The target, a PTS EIIA type-4 domain-containing protein from Enterococcaceae: MLDILLLSHGKLAAGLLDSYNMIVGENDRVSAIGLTDEGIGLFRERLQQYMADKKDRVTLILTDIKGGTPFNEAYNLLLQHPEDIKVVTGMNLPMLIELGMKLEGQTSLSELYADVINVGKEAVSGIEELSQDTDDDIDF

The starting binder, a 113-residue nanobody: QVQLQESGGGLVQAGGSLRLSCAASGNISSIQVMGWYRQAPGKEREFVAAIVDEDYILYADSVKGRFTISRDNAKNTVYLQMNSLKPEDTAVYYCASNNFGYWGQGTQVTVSS

Folding the sequences together gives this model.
């Protein structure tokens, strides 16, 4: 069984999960842990408890940036459990929505890992303003 | 509280088309996502397609370009148009919503070679 864990500096992970829940509904297979003013020690305790509660499960970890404590702790878990953990940085809401929709029908960590990276990159886009031929149709 | 009812399955030859429907009823004011999943005999359930709101649509790679999901909010119904069907599309197709807390009973799609 596969789980999603969001790790971030500050409240970003919790905020993404809140937005996900608003759009898709709550999912106990998606969790968030943030590094807050409470310090690194409590962050590590929460992460350790999460991993203990999810023993024998496969986890895809999404982090905010590449570097810092959330990423370093995720990387350490990957090194300890290389067949059960993958890590992707630069998380955004479209990535989480895609993963949530695919969780029930997807058991392959490798497939979700590749999919989520592509979704994350494709989700960032610029929006063009449409122009109309009749913009010169000036009605006073 | 929410009921999902699939329809439109059946037997079709390879290369053919089918249109599945999933009608939602009950306390549906909380439904924001509708999705399709399928399960072939002896295989794990897999994701097929989902629609979040009218414009945010996801497809499994195996069905991109052949299947189209759409939603009619007035009827609280989601459709799956399945074109260029292959024998490997044979499965029971399930409709699901609200992060998969609500599931339909399933509709059989059989694609003969």
């Amino acid at each position: 069984m596969l789980d999603i864990l969001l790790l971030s500096h500050g409240k970003l992970a919790a905020g993404l999960l809140d937005s996900y829940n608003m759009i898709v509904g709550e999912n106990d297979r998606v969790s968030a842990i943030g590094l807050t003013d409470e310090g690194i020690g409590l962050f590590r305790e929460r992460l350790q408890q999460y991993m203990a509660d999810k023993k024998d499960r496969v986890t895809l970890i999404l982090t905010d940036i590449k570097g810092g404590t959330p990423f370093n702790e995720a990387y350490n878990l990957l090194l300890q459990h290389p067949e059960d953990i993958k890590v992707v940085t630069g998380m955004n809401l479209p990535m989480l929505i895609e993963l949530g929709m695919k969780l029930e029908g997807q058991t392959s960590l490798s497939e979700l890992y590749a999919d989520v990276i592509n979704v994350g990159k494709e989700a960032v886009s610029g929006i063009e303003e449409l122009s109309q031929d009749t913009d010169d149709d000036i009605d006073f | 509280q929410v009921q999902l009812q699939e329809s439109g399955g059946g037997l079709v030859q390879a290369g053919g088309s089918l249109r599945l429907s999933c009608a939602a009823s009950g306390n549906i004011s909380s439904i924001q996502v509708m999705g399709w999943y399928r399960q072939a005999p002896g295989k794990e359930r897999e994701f097929v397609a989902a629609i979040v709101d009218e414009d945010y649509i996801l497809y499994a790679d195996s069905v991109k370009g052949r299947f189209t999901i759409s939603r009619d909010n007035a009827k609280n119904t989601v459709y799956l148009q399945m074109n260029s069907l292959k024998p490997e599309d044979t499965a029971v197709y399930y409709c699901a919503s609200n992060n998969f807390g609500y599931w339909g009973q399933g509709t059989q799609v059989t694609v003969s070679s």

The site combined two parts of the target: a helix end and loop around M22 to G25, and a helix bearing I97, M101, K102 and E104. The nanobody, numbered sequentially along its chain, surrounded target M101 with residues from its three CDR loops and its framework. Binder R45 formed a salt bridge with target E104, while N99 in CDR3 made a backbone hydrogen bond with target V24.

All structures and binding changes here were computed, and none was measured in the lab. Each step mutated the best design so far, the baseline, and was compared with it.

The first step was Q32E+L58F+Y59K. In CDR1, Q32 had only grazed target M22, I23 and V24. In CDR2, L58 had rested on target M101, and Y59 had no lasting contact. Predicted binding went down, and the baseline stayed. The model could not place this variant with confidence. A charge near greasy residues or a bulky ring beside the methionine could have been responsible, but the three mutations could not be separated.

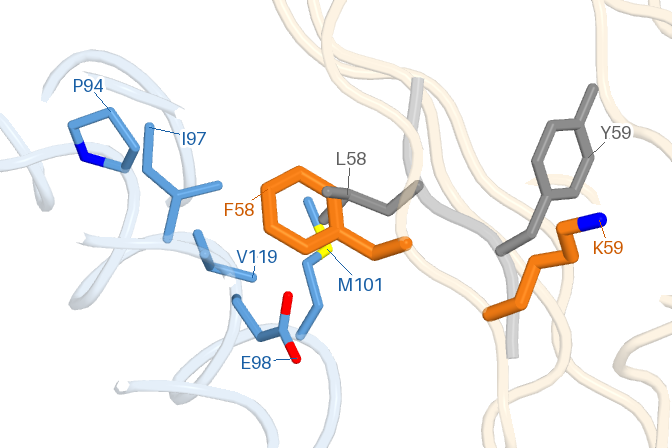
L58F and Y59K near target I97, E98 and M101, with old side chains in gray, new ones in orange and target residues in blue. Throughout, dashed lines are the polar contacts of just the one model drawn; a bond that most other predictions lack is treated as absent in the text.

Next came N98L in CDR3, where the asparagine had lightly brushed target V24. Binding dropped, per the model, and the mutation was set aside. No reliable bound structure emerged, so the contacts could not say why leucine was unwelcome in this setting.

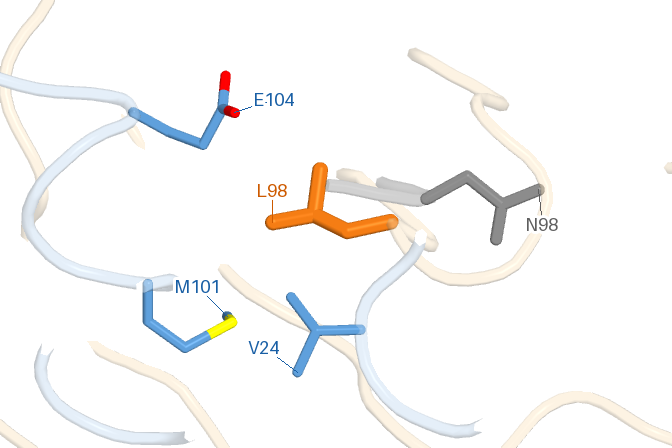
N98L with target V24, M101 and E104.

F100R replaced a CDR3 ring that had lain against target M101 and E104. The model suggested lower affinity than before, so F100 stayed. The placement was again uncertain. Arginine might in principle pair with E104, but at this stage the ring's nonpolar cover of M101 may have been worth more.

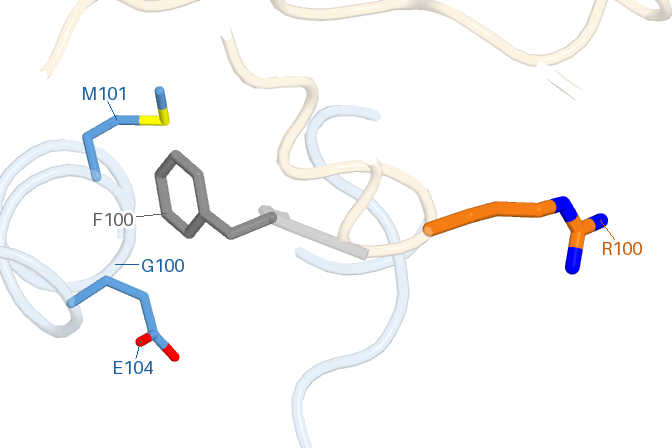
F100R, laid onto the earlier design's pose, with target G100, M101 and E104.

V33A+L58I changed two neighbors of target M101: V33 in CDR1, which also touched target V24, and L58 in CDR2. Predicted affinity stood above the baseline's, and both mutations were carried forward. A33 kept V24 but let go of M101, I58 reached target E98 as well as M101, and binder Y37 lost its contact with target G105. A smaller side chain and a differently branched one may have let the methionine settle more comfortably, though neither was tested alone.

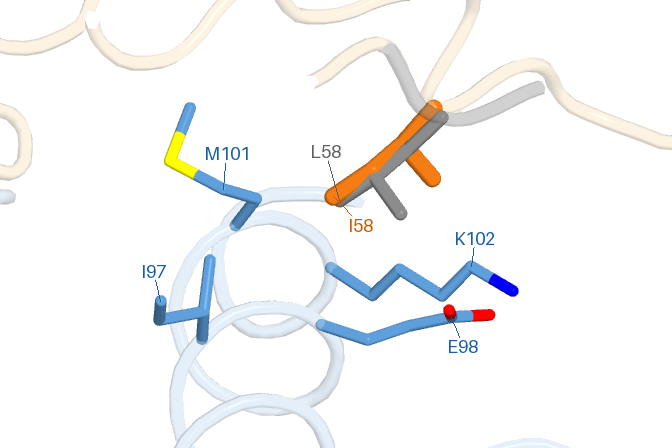
L58I with target I97, E98, M101 and K102.

The following step was A33L+G35Y+I58L. A33 had touched target V24, G35 had just skimmed target M101, and I58 had met target E98 and M101. With these mutations, predicted affinity fell steeply, and all were discarded. The model found no convincing way to dock the variant. Leucine at 58 had been compatible with the starting complex, so crowding from the added bulk at 33 and 35 seemed the likelier cause.

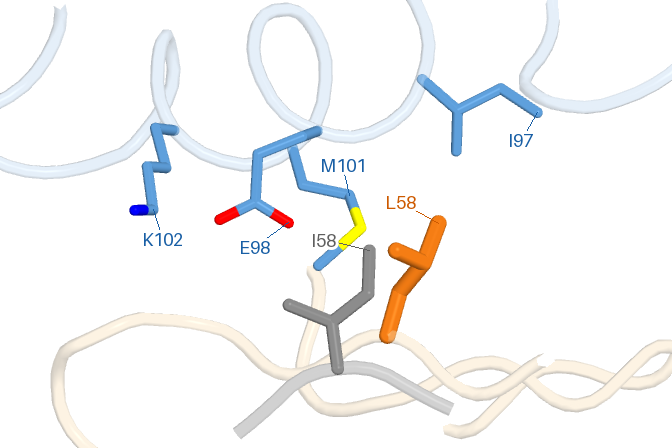
I58L with target I97, E98, M101 and K102.

Y56M swapped out a CDR2 tyrosine that had leaned on target I97. In the model, this appeared to boost binding, and it joined the baseline. M56 kept I97 and added target P94. Methionine is nonpolar and flexible, so it probably followed the contour of these residues better than a rigid ring did.

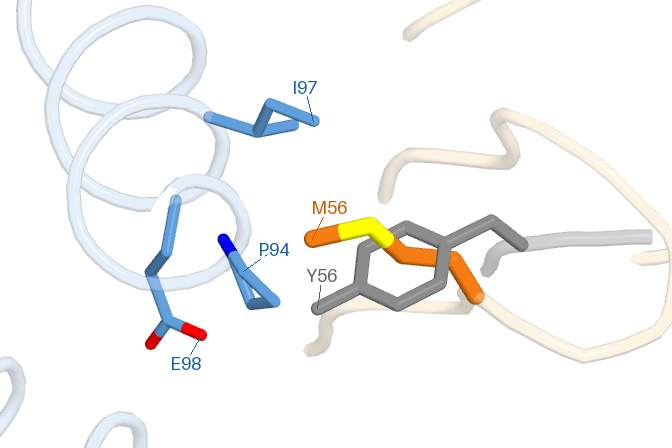
Y56M with target P94, I97 and E98.

Then came Q32L+E54N+N99K. By now Q32 sat against target I23, while E54 in CDR2 had no regular partner. N99 held its backbone bond to target V24 and touched G25. Predicted binding moved upward, and all three were kept.

L32 stayed on I23, and N54 still made no steady contact. K99 preserved the V24 and G25 contacts and added a hydrogen bond to the backbone of target M22. Elsewhere, binder V52 gained target I97 and binder N98 gained target V24, while binder F100 came away from the target. Lysine suits the exposed carbonyls at the end of a helix, which made K99 a plausible contributor, but the gain belonged to the group.

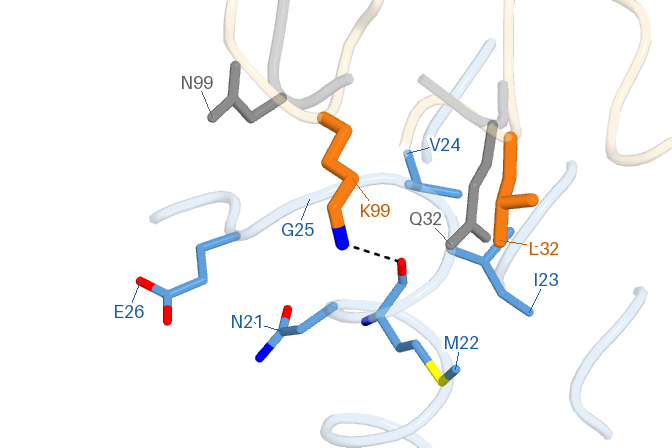
N99K and Q32L beside the target stretch from N21 to E26.

L32H+V52I+Y59R altered L32, on target I23, along with V52, on target I97, and Y59, which only grazed target K102. Binding held steady, per the model, and the baseline was unchanged. H32 still met I23, I52 spanned I23 and I97, and R59 remained at the fringe of K102. Binder A33 also regained a contact with target V24. Either the extra contacts were worth little or gains and losses canceled.

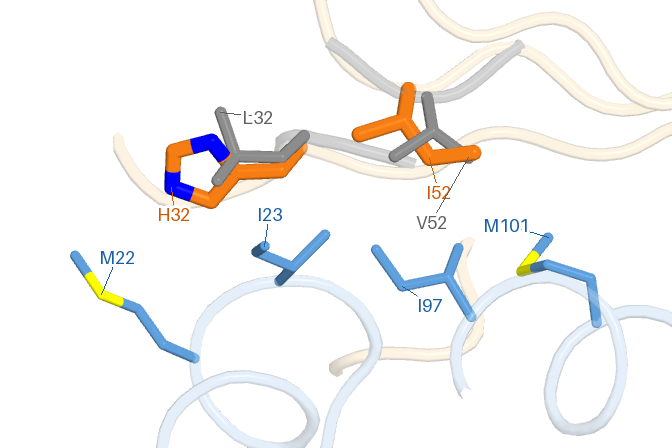
V52I and L32H with target M22, I23, I97 and M101.

I28L changed a CDR1 residue with no lasting target contact. The model left affinity where it was, and I28 was retained. Leucine found no partner either, as might be expected for a conservative swap away from the interface.

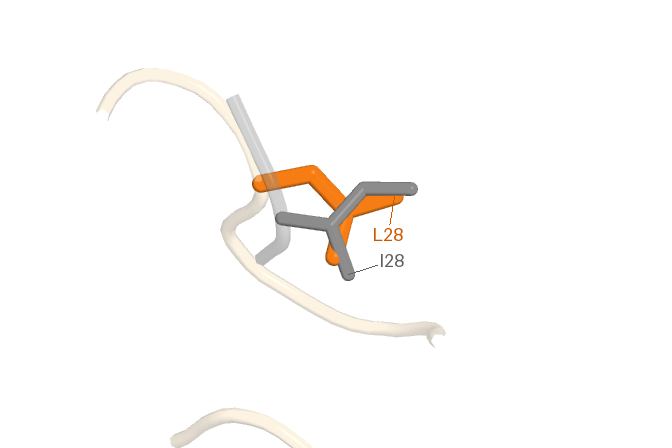
I28L, with no target residue close enough to be drawn.

L32W put a large ring in place of the leucine resting on target I23. Predicted affinity was level with the baseline's, so leucine stayed. W32 touched target M22 as well as I23. The position apparently had room to spare, but covering more surface there brought no clear benefit.

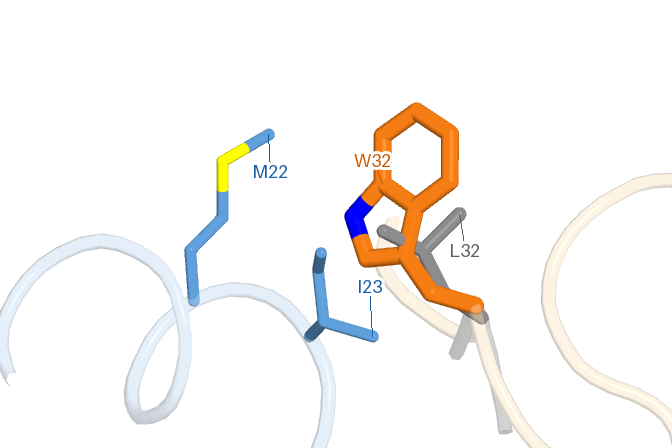
L32W with target M22 and I23.

V52F enlarged the CDR2 valine that sat against target I97. Here predicted affinity fell sharply, and the mutation was dropped. No trustworthy complex came out. Isoleucine had been tolerated at 52 as part of a group, so the space probably admitted a slightly larger aliphatic side chain but not a rigid aromatic ring.

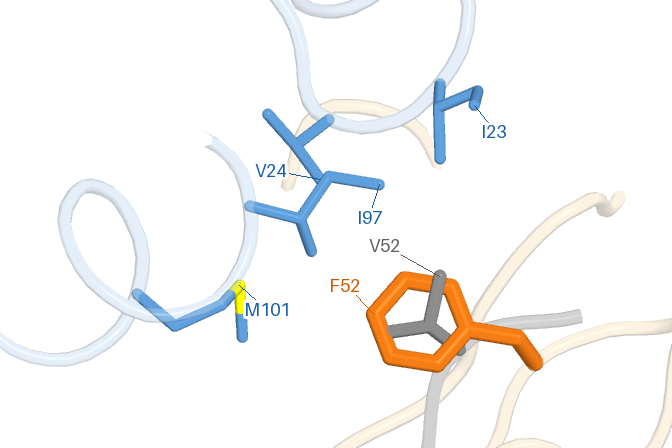
V52F with target I23, V24, I97 and M101.

D53L changed the next residue in CDR2, an aspartate with no steady hold on the target. It appeared to strengthen binding in the model and entered the baseline. L53 now lay against target I23. A charged group that prefers water had given way to one that could cover a nonpolar side chain, which likely extended the hydrophobic interface.

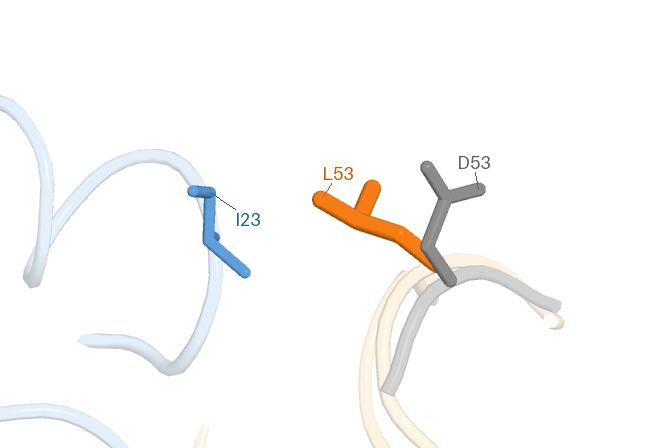
D53L with target I23.

G35W placed the largest side chain where glycine had only skimmed target M101. The predicted direction was downward, and glycine was kept. W35 did contact M101, but the nanobody shifted on the target. Binder L32 gained target M22, binder I58 gained target I97, and binder F47 formed a backbone bond with target E104.

In exchange, binder Y37 and R45 lost their hydrogen bonds to the backbones of target M101 and E104, respectively, and binder E44 left target Q106. The ring seemed to have pushed the framework out of position, a reading that also fit the earlier loss in the group containing G35Y.

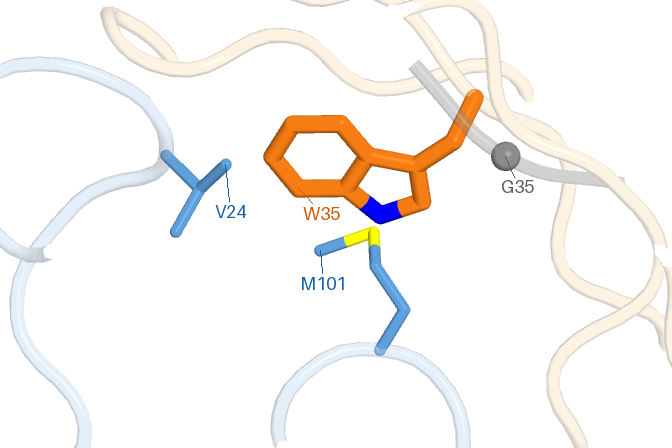
G35W with target V24 and M101.

L32M offered a more flexible alternative to the leucine on target I23. Modeled binding was unchanged, as was the baseline. M32 made the same contact, reinforcing the impression that this position was undemanding.

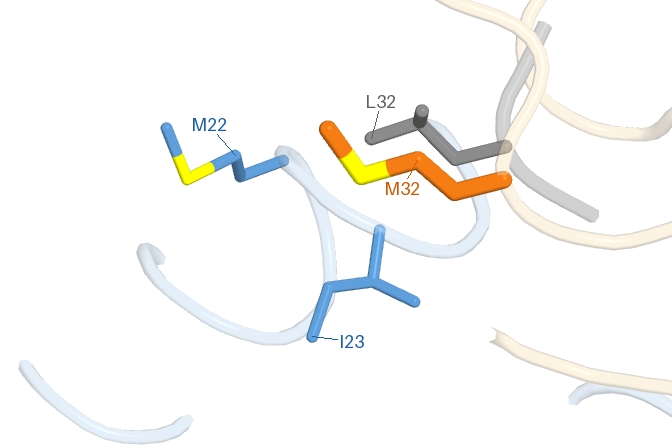
L32M with target M22 and I23.

N98L was then tried on the current baseline, where the asparagine touched target V24 and E104. The model suggested higher affinity than before, and the mutation was adopted. L98 kept both contacts and added target M101, while binder W103 lost its contact with E104.

The same mutation had lowered predicted binding in the starting design. Since then, V33 had shrunk to alanine and F100 had moved off the target, so leucine may have found room beside M101 that was previously occupied. That explanation was not tested directly, but the mutation's value clearly depended on the rest of the binder.

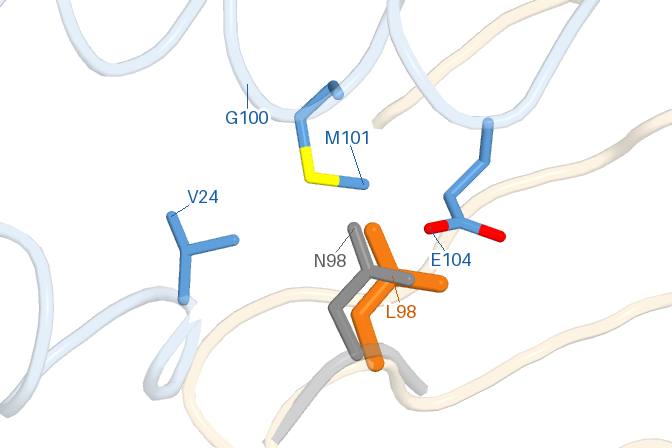
N98L with target V24, G100, M101 and E104.

Y59V shortened the CDR2 tyrosine at the edge of target K102. Predicted affinity matched the baseline's, and tyrosine stayed. V59 had no steady target contact, and binder W103 returned to target E104. The ring's glancing contact had apparently contributed little.

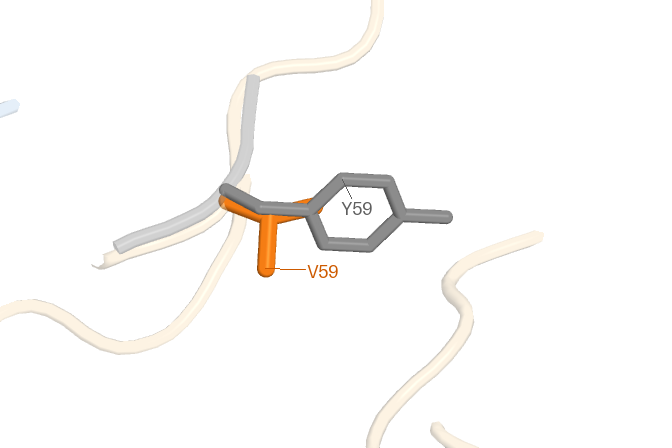
Y59V, with no target residue near enough to be drawn.

I28L+L32K+F100E changed L32, on target I23, and two residues that had no regular contact with the target. Predicted affinity was preserved, and the baseline stood. K32 still touched I23, presumably through the nonpolar part of its side chain, and binder K99 gained a packing contact with target M22. L28 and E100 remained unengaged. A charge at 100 was probably tolerable now, unlike the earlier arginine, because that position had left the interface, although both the charge and the accompanying mutations differed.

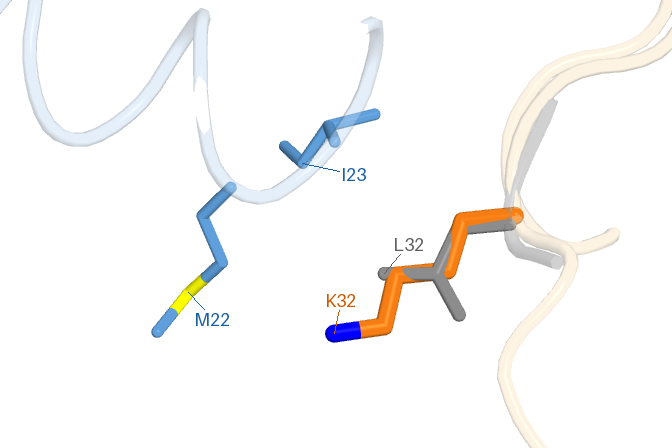
L32K with target M22 and I23.

The best design overall was the one reached when N98L was adopted. It carried Q32L+V33A+D53L+E54N+Y56M+L58I+N98L+N99K, had a confidently modeled interface, and was predicted to bind far better than the start.

Its sequence: QVQLQESGGGLVQAGGSLRLSCAASGNISSILAMGWYRQAPGKEREFVAAIVLNDMIIYADSVKGRFTISRDNAKNTVYLQMNSLKPEDTAVYYCASLKFGYWGQGTQVTVSS

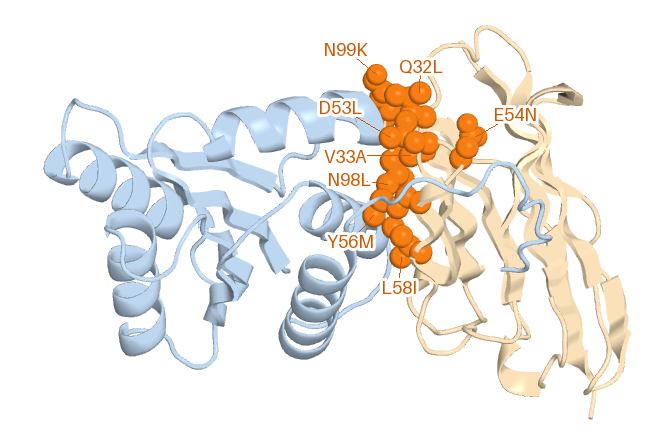
The whole final complex, with the target in pale blue, the binder in pale orange and side chains that differ from the start as orange spheres.

For this target, the predictions favored well-fitted nonpolar side chains over I23, V24, P94, I97 and M101. The clearest evidence came from single mutations in the binder: methionine at 56 for target P94 and I97, leucine at 53 for target I23, and leucine at 98 for target V24 and M101, the last only after other changes were in place. Binder F47, A50, V52 and I58 completed the cover of target I97 and M101.

Polar contacts framed that patch. The favored design kept binder Y37 bonded to the backbone of target M101, binder R45 paired with target E104 and bonded to the backbone at E104 and Q106, and binder K99 bonded to the backbone at target M22 and V24. Binder D61 remained near the like-charged target D115, a possible repulsion that was never tested.

Binder position 32 accepted varied side chains, and the changes tried at 28 and 59 offered no predicted gain. Above all, the predictions argued against aromatic bulk at binder positions 35 and 52, where glycine and a small aliphatic residue, respectively, seemed to leave the target's side chains the room they needed.